# Reading a minibinder interface on a TetR-type regulator, residue by residue

## How the starting design sits

The target is an HTH tetR-type domain-containing protein from Microbacterium; proteins of this family are typically DNA-binding transcriptional regulators. The binder is a 71-residue helical minibinder.

Target sequence: MTETPGHRIRDQRLDTLVRATVDEISRVGIEGASLNRIIGAAGMSKSSFYHFVDSKAALIDLVTQSLLDDVARRWTAPAAESFAGDDFWERVDVVLAELAEVSVADAALQRLGDLFAAQPDGAVGVQQQFLASVGRWVHDVLGAGRRAGQVRDDLPLDLQAQIVFAVLRTVDQWVLAHGGHRGADVGIDETEPARLLRRLLRREDRSAV

Starting design: MKMSFFQYLATFFKMIRDIDDDEDFEELREFLEETYRESPIIFWAMILLGLLLFGDDDDIRDFLEDMARRH

Computed backbone of the complex, before any changes:
């Protein structure tokens, strides 16, 4: 297997289209994004573009899937069943270390973060399917940890897992969008989300009758 | 921010599960105080996650609630 010229050309055009799409959506949001600007930035004709992708929604699905495939070549989540032992937290340590390494080195993960951040309400299509699969994985990992005695089990599992996933997703998206130490440079108010989380966690006095 | 969110989580979970005495709680306090100075969002996320995952341990729960009250 010495060469695949069509694959190389298609890969280059797909990568250009992915970058053009994420750049446009990051700049003006999904509703403001212009297919004409994206097509032009990708160097495609309109007829060529619409032969493969027939809508903005289909473009977002194609781009999302391409980025997910890129990340999957670098890292895949272990099966949730592998967390069901006394080494639960050691396995969590490995996943967190691997994700930390990927999040620093992988432009596809950064572009995914930008794309997910641009959808203010209810992800749809490939994005929704991916988020649902991550949520199921978190749920199953926590279930395994509870059965192994490594995670508290006095809460309803579905509720515990949904809140854990929501916290992880929200903070990860915020950190990806703000690039670590760039908050002060862009004038972002970091206190508002922290204030909301603090109110959720404050212990109320037991003065009720 | 000097560490990624995942590095904060890994350190936090390791410190919590290795807690044995008052010195360990003091080290965790110092880590959480530094985290708050770097990113209040990550601090509050760690408090909430700690309670959701370990809050059936009275000492851990009381410690995390005390940290929350102080901020």
């Amino acid at each position: 297997m010495t060469e695949t010229p069509g694959h190389r050309i298609r890969d280059q055009r797909l990568d250009t289209l992915v970058r053009a799409t994420v750049d446009e959506i990051s700049r003006v949001g999904i509703e403001g994004a212009s297919l004409n600007r994206i097509i032009g930035a990708a160097g495609m004709s309109k007829s060529s573009f619409y032969h493969f992708v027939d809508s903005k929604a289909a473009l977002i699905d194609l781009v999302t899937q391409s980025l997910l495939d890129d990340v999957a070549r670098r890292w895949t989540a272990p099966a949730a069943e592998s967390f069901a032992g006394d080494d639960f937290w050691e396995r969590v340590d490995v996943v967190l270390a691997e994700l930390a390494e990927v999040s620093v080195a992988d432009a596809a993960l950064q572009r995914l973060g930008d794309l997910f951040a641009a959808q203010p309400d209810g992800a749809v299509g490939v994005q929704q399917q991916f988020l649902a699969s991550v949520g199921r994985w978190v749920h199953d990992v926590l279930g395994a940890g509870r059965r192994a005695g490594q995670v508290r089990d006095d809460l309803p599992l579905d509720l515990q897992a949904q809140i854990v996933f929501a916290v992880l997703r929200t903070v990860d998206q915020w950190v990806l969008a703000h690039g670590g130490h760039r908050g002060a440079d862009v004038g972002i108010d970091e206190t508002e989300p922290a204030r909301l989380l603090r109110r959720l966690l404050r212990r109320e006095d037991r003065s009720a009758v | 921010m000097k560490m990624s969110f995942f590095q904060y989580l890994a350190t936090f979970f390791k410190m919590i599960r290795d807690i044995d005495d008052d010195e360990d709680f003091e080290e965790l306090r110092e880590f959480l105080e530094e985290t708050y100075r770097e990113s209040p969002i990550i601090f509050w996320a760690m408090i909430l996650l700690g309670l959701l995952l370990f809050g059936d341990d009275d000492d851990i729960r009381d410690f995390l609630e005390d940290m929350a009250r102080r901020h």

Two binder helices do most of the work. From helix 1, Phe5, Phe6, Leu9, Ala10 and Phe13 lie on a greasy stretch of the target that includes Leu96, Leu168 and Trp89, while Arg17 pairs with the target's Asp93. From helix 3, Ile41, Trp44, Ile47, Leu48, Leu49 and Leu52 cover target residues such as Val164, Val167, Trp174 and Leu201. At the edges, binder Glu65 forms a salt bridge with target Arg203, and the backbone of binder His71 hydrogen-bonds to target Arg198.

Both the structures and the outcomes are computed, not measured: each effect is read by comparing how a structure prediction model scores the interface with and without the change. Every variant is built on the current lead, which is replaced only when a variant beats it.

## Helix 1 and helix 3 against Trp89, Leu96 and Ile163

The first variant is K2E/L52K/L53I, and its modelled interface deteriorates badly, so the starting design remains the current lead. In that lead, Leu52 sits on the target's Ile163 and Val164 and its backbone bonds to Gln160; Leu53 shares a backbone hydrogen bond with Arg152, and Lys2 only grazes His181. The model finds no reliable placement for the variant, so there are no new contacts to read. A charged lysine facing Ile163 and Val164 may be part of the problem, but the three mutations can't be separated.

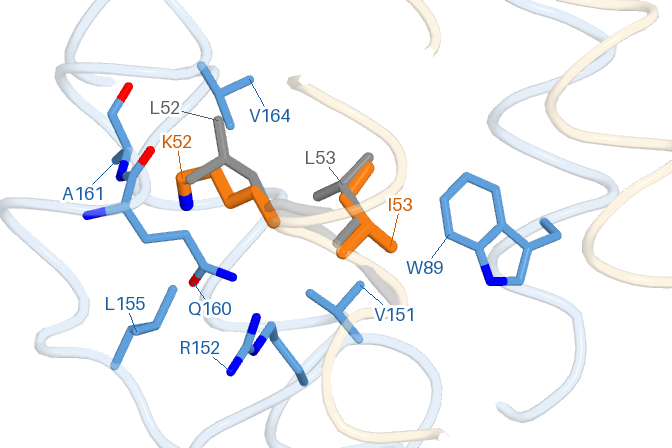
L52K and L53I laid onto the earlier design's pose, with the old side chains in gray, the new ones in orange and target residues including Arg152, Gln160 and Val164 in blue. Only one of the repeated predictions is pictured each time, with dashes for its possible hydrogen bonds; the description keeps to bonds found in a majority of the models.

Next comes F13V, in the middle of helix 1. Predicted binding is much weaker, and the mutation is dropped. Phe13 rests on the target's Trp89 and Leu96; with valine there, the model loses its grip on where the binder goes. The likely reason is that valine is smaller and has no aromatic ring to set against Trp89.

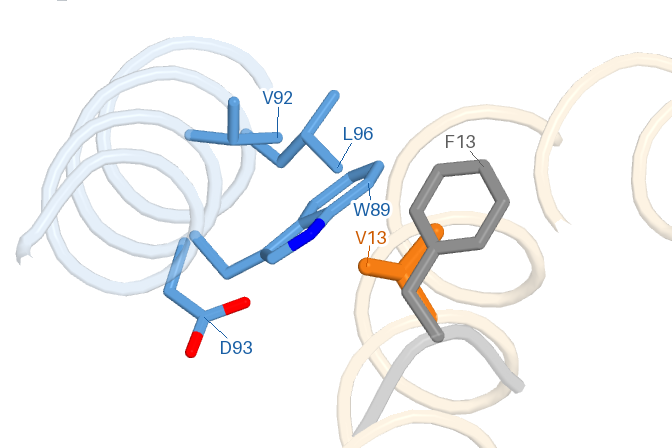
F13V beside the target's Trp89, Val92, Asp93 and Leu96.

One turn earlier on the same helix, A10S comes out far behind in the prediction, and the current lead stands. Ala10 touches the target's Leu96. Serine is nearly the same size but polar, which plausibly suits a leucine neighbour less well. The docking becomes uncertain, so what Ser10 would touch is unknown.

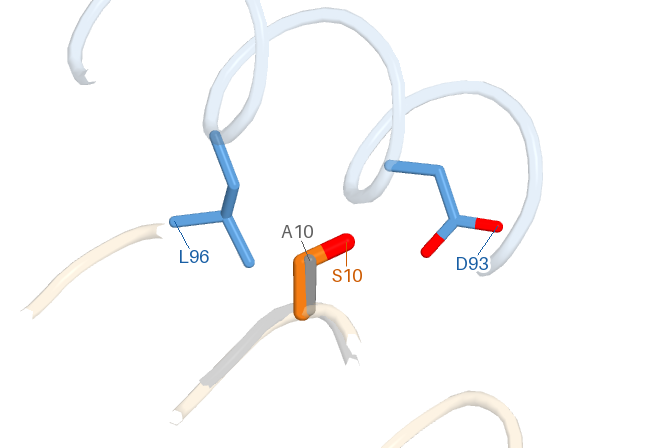
A10S laid onto the earlier design's pose, near the target's Asp93 and Leu96.

L52V tests position 52 alone, and predicted binding is again greatly reduced; Leu52 stays. This residue covers the target's Ile163 and Val164, and its backbone bonds to Gln160. Valine is just as greasy but shorter, so it probably fills less of the space against those two residues. No dependable pose comes back to confirm that.

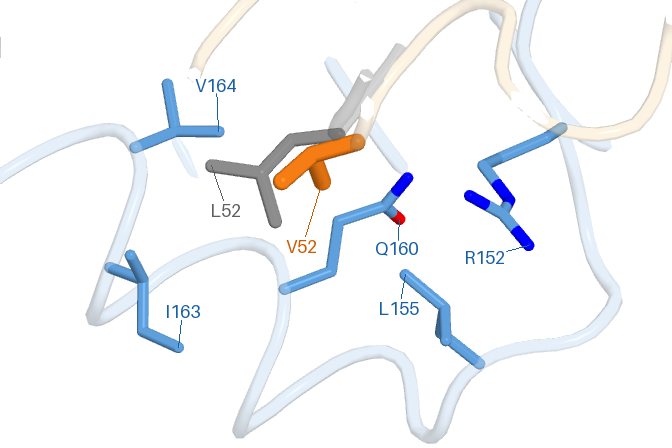
L52V laid onto the earlier design's pose, with the target's Arg152, Leu155, Gln160, Ile163 and Val164.

## The charged edges and the Leu48 face

R17F/H71Y/L48I changes three separate spots, and the modelled interface deteriorates severely, leaving the lead unchanged. Arg17 lies on the target's Trp89 and pairs with Asp93, Leu48 covers Val167 and Leu201, and the backbone of His71 bonds to Arg198. Phenylalanine can't replace the charge that answers Asp93, which may well hurt. Still, the variant has no trustworthy pose, and the share of each mutation is unknown.

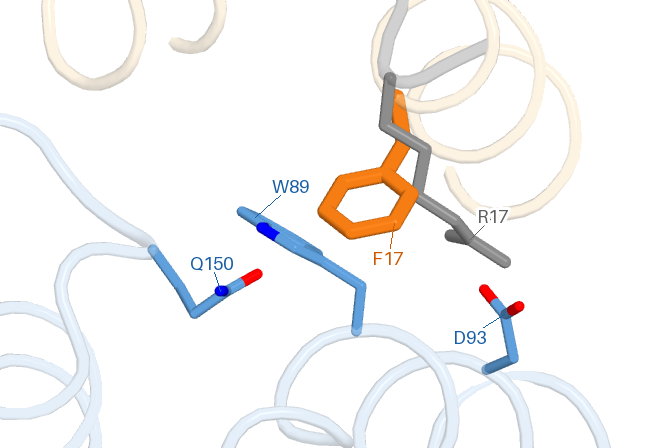
R17F laid onto the earlier design's pose, with the target's Trp89, Asp93 and Gln150.

E65A, on helix 4, is expected to hurt a great deal, and it isn't kept. Glu65 makes a salt bridge with the target's Arg203. Alanine has no charge to offer that arginine, which is the simplest explanation for the drop, though the model no longer places the binder clearly enough to show what replaces the contact.

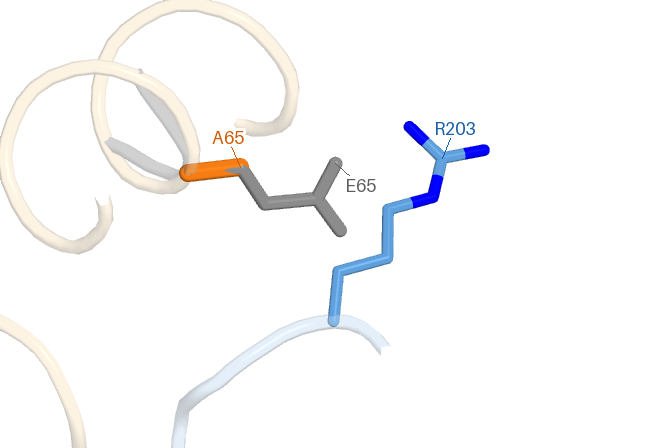
E65A laid onto the earlier design's pose, next to the target's Arg203.

For L48Q, in the middle of helix 3, predicted binding is far weaker, and the lead keeps its leucine. Leu48 sits against the target's Val167 and Leu201, both hydrophobic. Glutamine puts a polar amide in front of them, a probable mismatch. Here too the predicted position of the binder becomes unreliable.

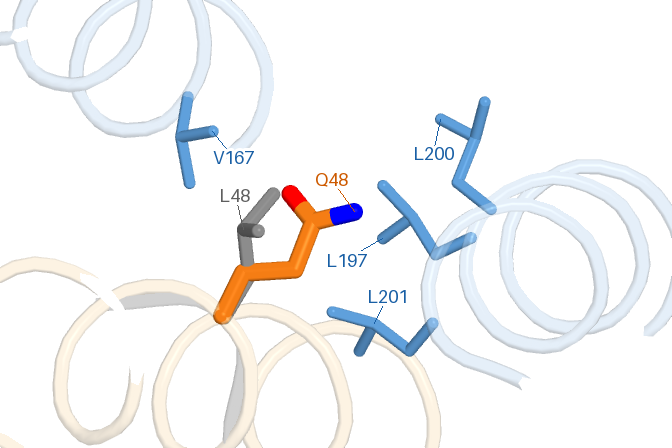
L48Q laid onto the earlier design's pose, with the target's Val167, Leu197, Leu200 and Leu201.

M1H, at the very start of the chain, falls far behind in the prediction and is set aside. That is hard to account for: Met1 has no lasting contact with the target in the current lead, and the variant gives no firm pose to compare. The contacts simply don't explain this one.

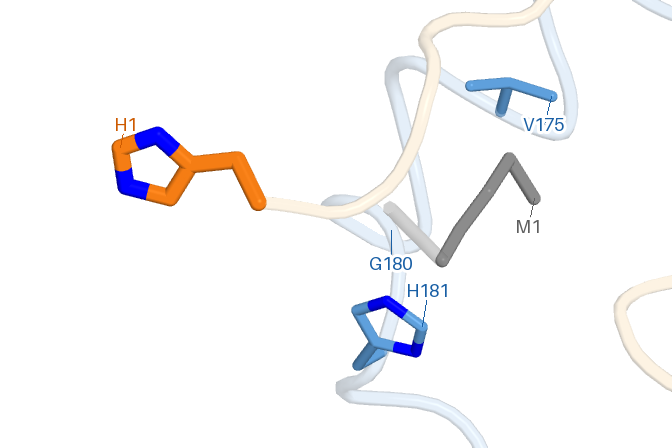
M1H laid onto the earlier design's pose, near the target's Val175, Gly180 and His181.

## The Gly55 turn and the helix faces around it

With G55Y, in the loop after helix 3, predicted binding is reduced, plainly but less drastically than for the variants so far, and the lead doesn't change. The pose survives this time. Gly55 only brushes the target's Arg152, whereas Tyr55 lies firmly on it. Binder Leu53 also gains contact with Trp89, and binder Asp56 is no longer crowded by the like charge of Asp154. All of that looks favorable, so the contacts leave the weaker result unexplained.

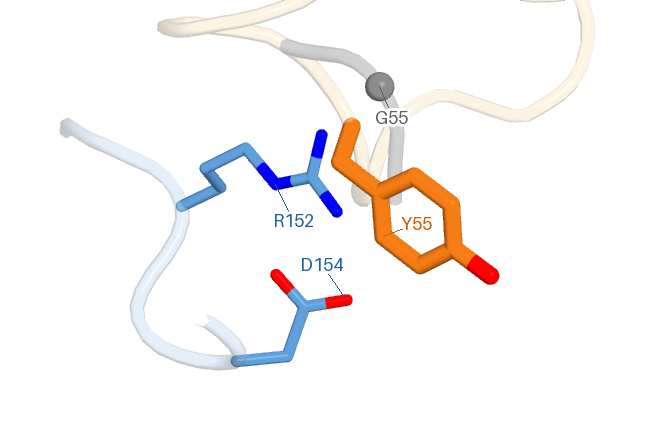
G55Y beside the target's Arg152 and Asp154.

F13I returns to helix 1, and the modelled interface is again much worse, so Phe13 remains. Isoleucine is bulkier than valine but just as short of an aromatic ring to lay on the target's Trp89, and Leu96 is the other neighbour here. Losing the ring is a reasonable inference for both mutations, though neither gives a settled pose.

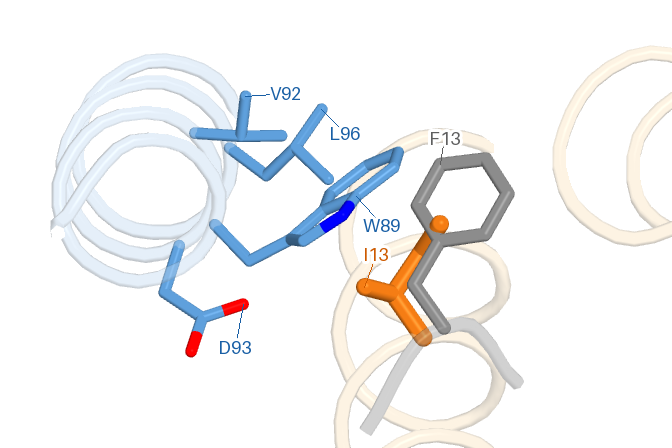
F13I beside the target's Trp89, Val92, Asp93 and Leu96.

I41Y/L49V/L52Y reworks much of helix 3, and it is expected to hurt badly; none of it is carried forward. Ile41 touches the target's Val171, Trp174, Pro193 and Ala194, Leu49 covers Val164 and Val167, and Leu52 covers Ile163 and Val164. The mutations change side-chain size at all three places, which could upset the packing, but the model offers no clear arrangement and no way to single one out.

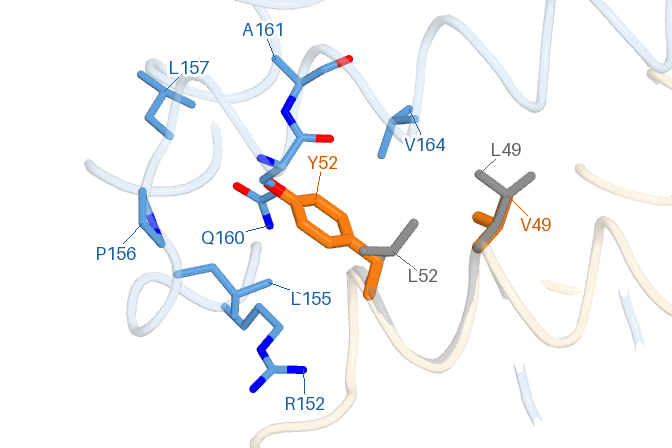
L52Y and L49V laid onto the earlier design's pose, with target residues including Arg152, Gln160, Ala161 and Val164.

A45G removes a single methyl group from helix 3, and predicted binding is much weaker; the lead stays put. Ala45 makes only light contact with the target's Val167, Val171 and Leu197, so little is lost there directly. Glycine is also a poorer helix former than alanine, which may matter more, but without a confident placement that remains a guess.

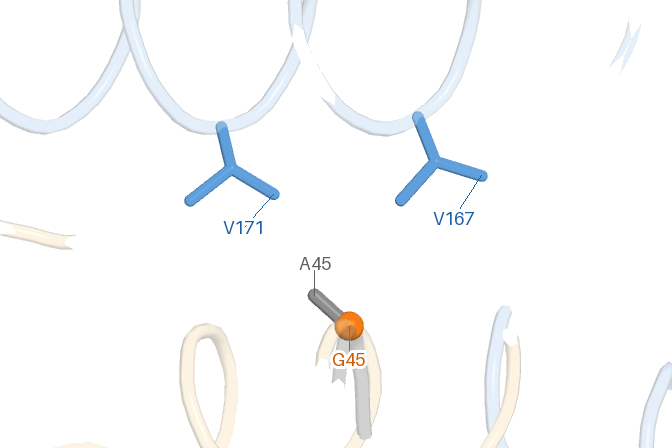
A45G laid onto the earlier design's pose, near the target's Val167 and Val171.

F13W/A45I/D56E comes out far behind in the prediction, and the lead is kept. Phe13 rests on the target's Trp89 and Leu96, Ala45 lightly touches Val167, Val171 and Leu197, and Asp56 lies on Arg152 with the like charges of Asp153 and Asp154 close by. Tryptophan and isoleucine are both larger than what they replace, so crowding is possible. With the pose lost and three mutations made together, the cause stays open.

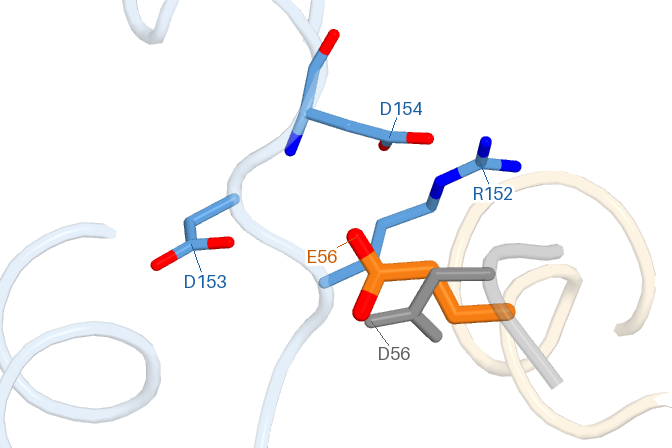
D56E near the target's Arg152, Asp153 and Asp154.

## The end of helix 3 and the faces on either side

For L51W, near the end of helix 3, the modelled interface improves greatly, and this variant becomes the current lead. Oddly, the contacts say little about why. The backbone of residue 51 bonds to the target's Arg152 before and after, and binder Trp44 actually gives up its contacts with Arg198 and Leu201. Tryptophan does offer a larger hydrophobic surface than leucine, but no new contact shows it at work.

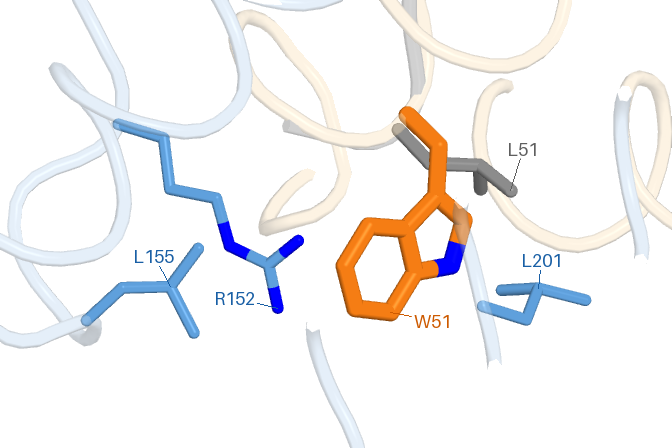
L51W with the target's Arg152, Leu155 and Leu201.

A10V/L53I/F54N, built on the Trp51 lead, has a far weaker predicted interface and is rejected. Val10 touches the target's Leu96 and Ala97, Ile53 reaches Trp89 and Val151 while keeping its backbone bond to Arg152, and Trp51 gains Leu201. Against that, binder Phe6 and Phe13 both let go of Leu96, and Asn54 hardly meets Trp89, where Phe54 had lain. Swapping an aromatic ring for a polar side chain there may cost something, but the mutations came together.

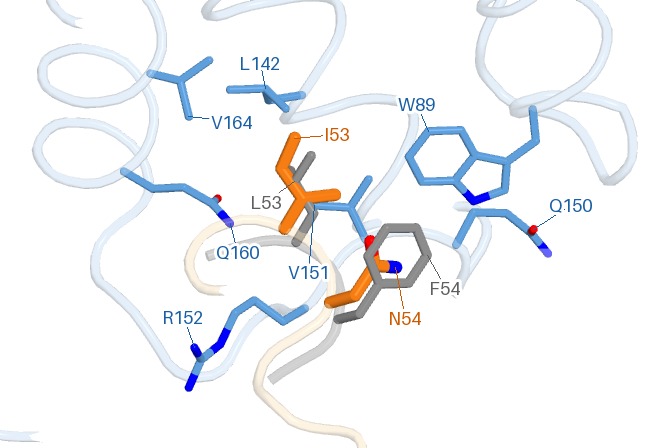
L53I and F54N with target residues including Trp89, Gln150, Val151 and Arg152.

A10N/L48N/R37K is predicted to bind much less strongly, and the Trp51 lead holds. Ala10 touches the target's Leu96, Leu48 now covers Val167 and Leu197, and Arg37 has no lasting contact. Two of the mutations put polar asparagine against hydrophobic target residues, a likely handicap, although the variant's pose is too uncertain to show which matters.

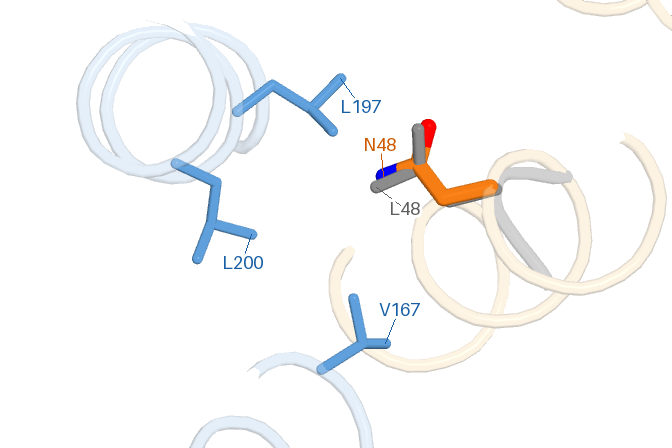
L48N laid onto the earlier design's pose, with the target's Val167, Leu197 and Leu200.

A10Y/S39N/W44Y comes out ahead in the prediction, by a plain margin, and takes over as the current lead. Tyr10 keeps the target's Leu96 and adds Asp93. Tyr44 touches Ala194, Leu197 and Arg198, where Trp44 had held only Leu197. Asn39 merely grazes Val175, as Ser39 did Trp174, and binder Ala45 loses Val171. The broader contacts of the two tyrosines probably help, but nothing separates their effects.

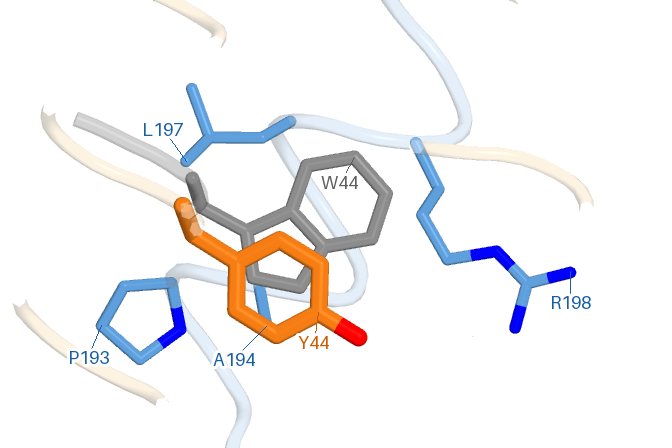
W44Y with the target's Pro193, Ala194, Leu197 and Arg198.

## The finished complex

The overall best is this last lead, which carries L51W plus A10Y/S39N/W44Y. Its predicted binding is far stronger than that of the starting design.

Final design: MKMSFFQYLYTFFKMIRDIDDDEDFEELREFLEETYRENPIIFYAMILLGWLLFGDDDDIRDFLEDMARRH

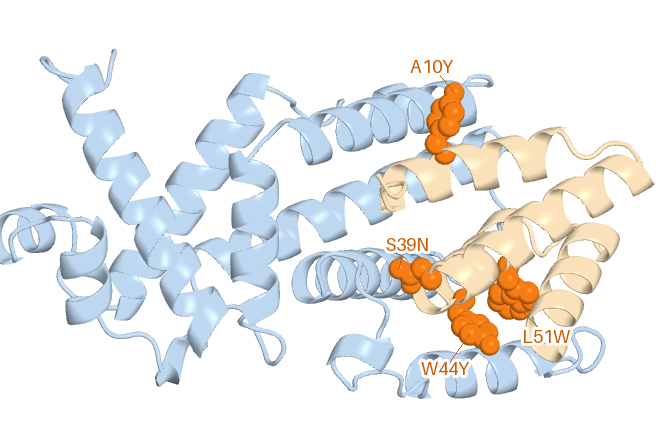
The whole final complex, target in pale blue and binder in pale orange, with the side chains that differ from the start as orange spheres.

## What this target wants from a binder

The predictions favor a greasy, well-filled pair of helices. On helix 1, position 13 wants phenylalanine: valine and isoleucine each fail alone, and tryptophan fails in company. Position 10, facing Leu96, does poorly with serine alone, and with valine or asparagine in combinations; tyrosine appears in the best design, though never tested by itself.

On helix 3, leucine is favored at 48 and 52. Glutamine at 48 and valine at 52 each hurt alone, and every other replacement there sits in a losing combination. Alanine at 45 beats glycine, and tryptophan at 51 is the clearest single gain, even if its contacts don't say why. Tyrosine at 44 is promising but unproven alone.

At the edges, the predictions favor a positive charge at 17 to answer the target's Asp93, with the caveat that its loss was only tried alongside other mutations. Glu65 mattered in the starting design, yet in the final model it lies near the like charge of the target's Asp205 and no longer pairs with Arg203, so its role now is less certain. Glycine at 55 looks better than tyrosine.

What to avoid, then, is polar side chains facing Leu96 or Val167, and trimming the side chains that fill the space over Trp89 and Ile163. Extra contacts alone are no guarantee either: G55Y gained several and still fell behind.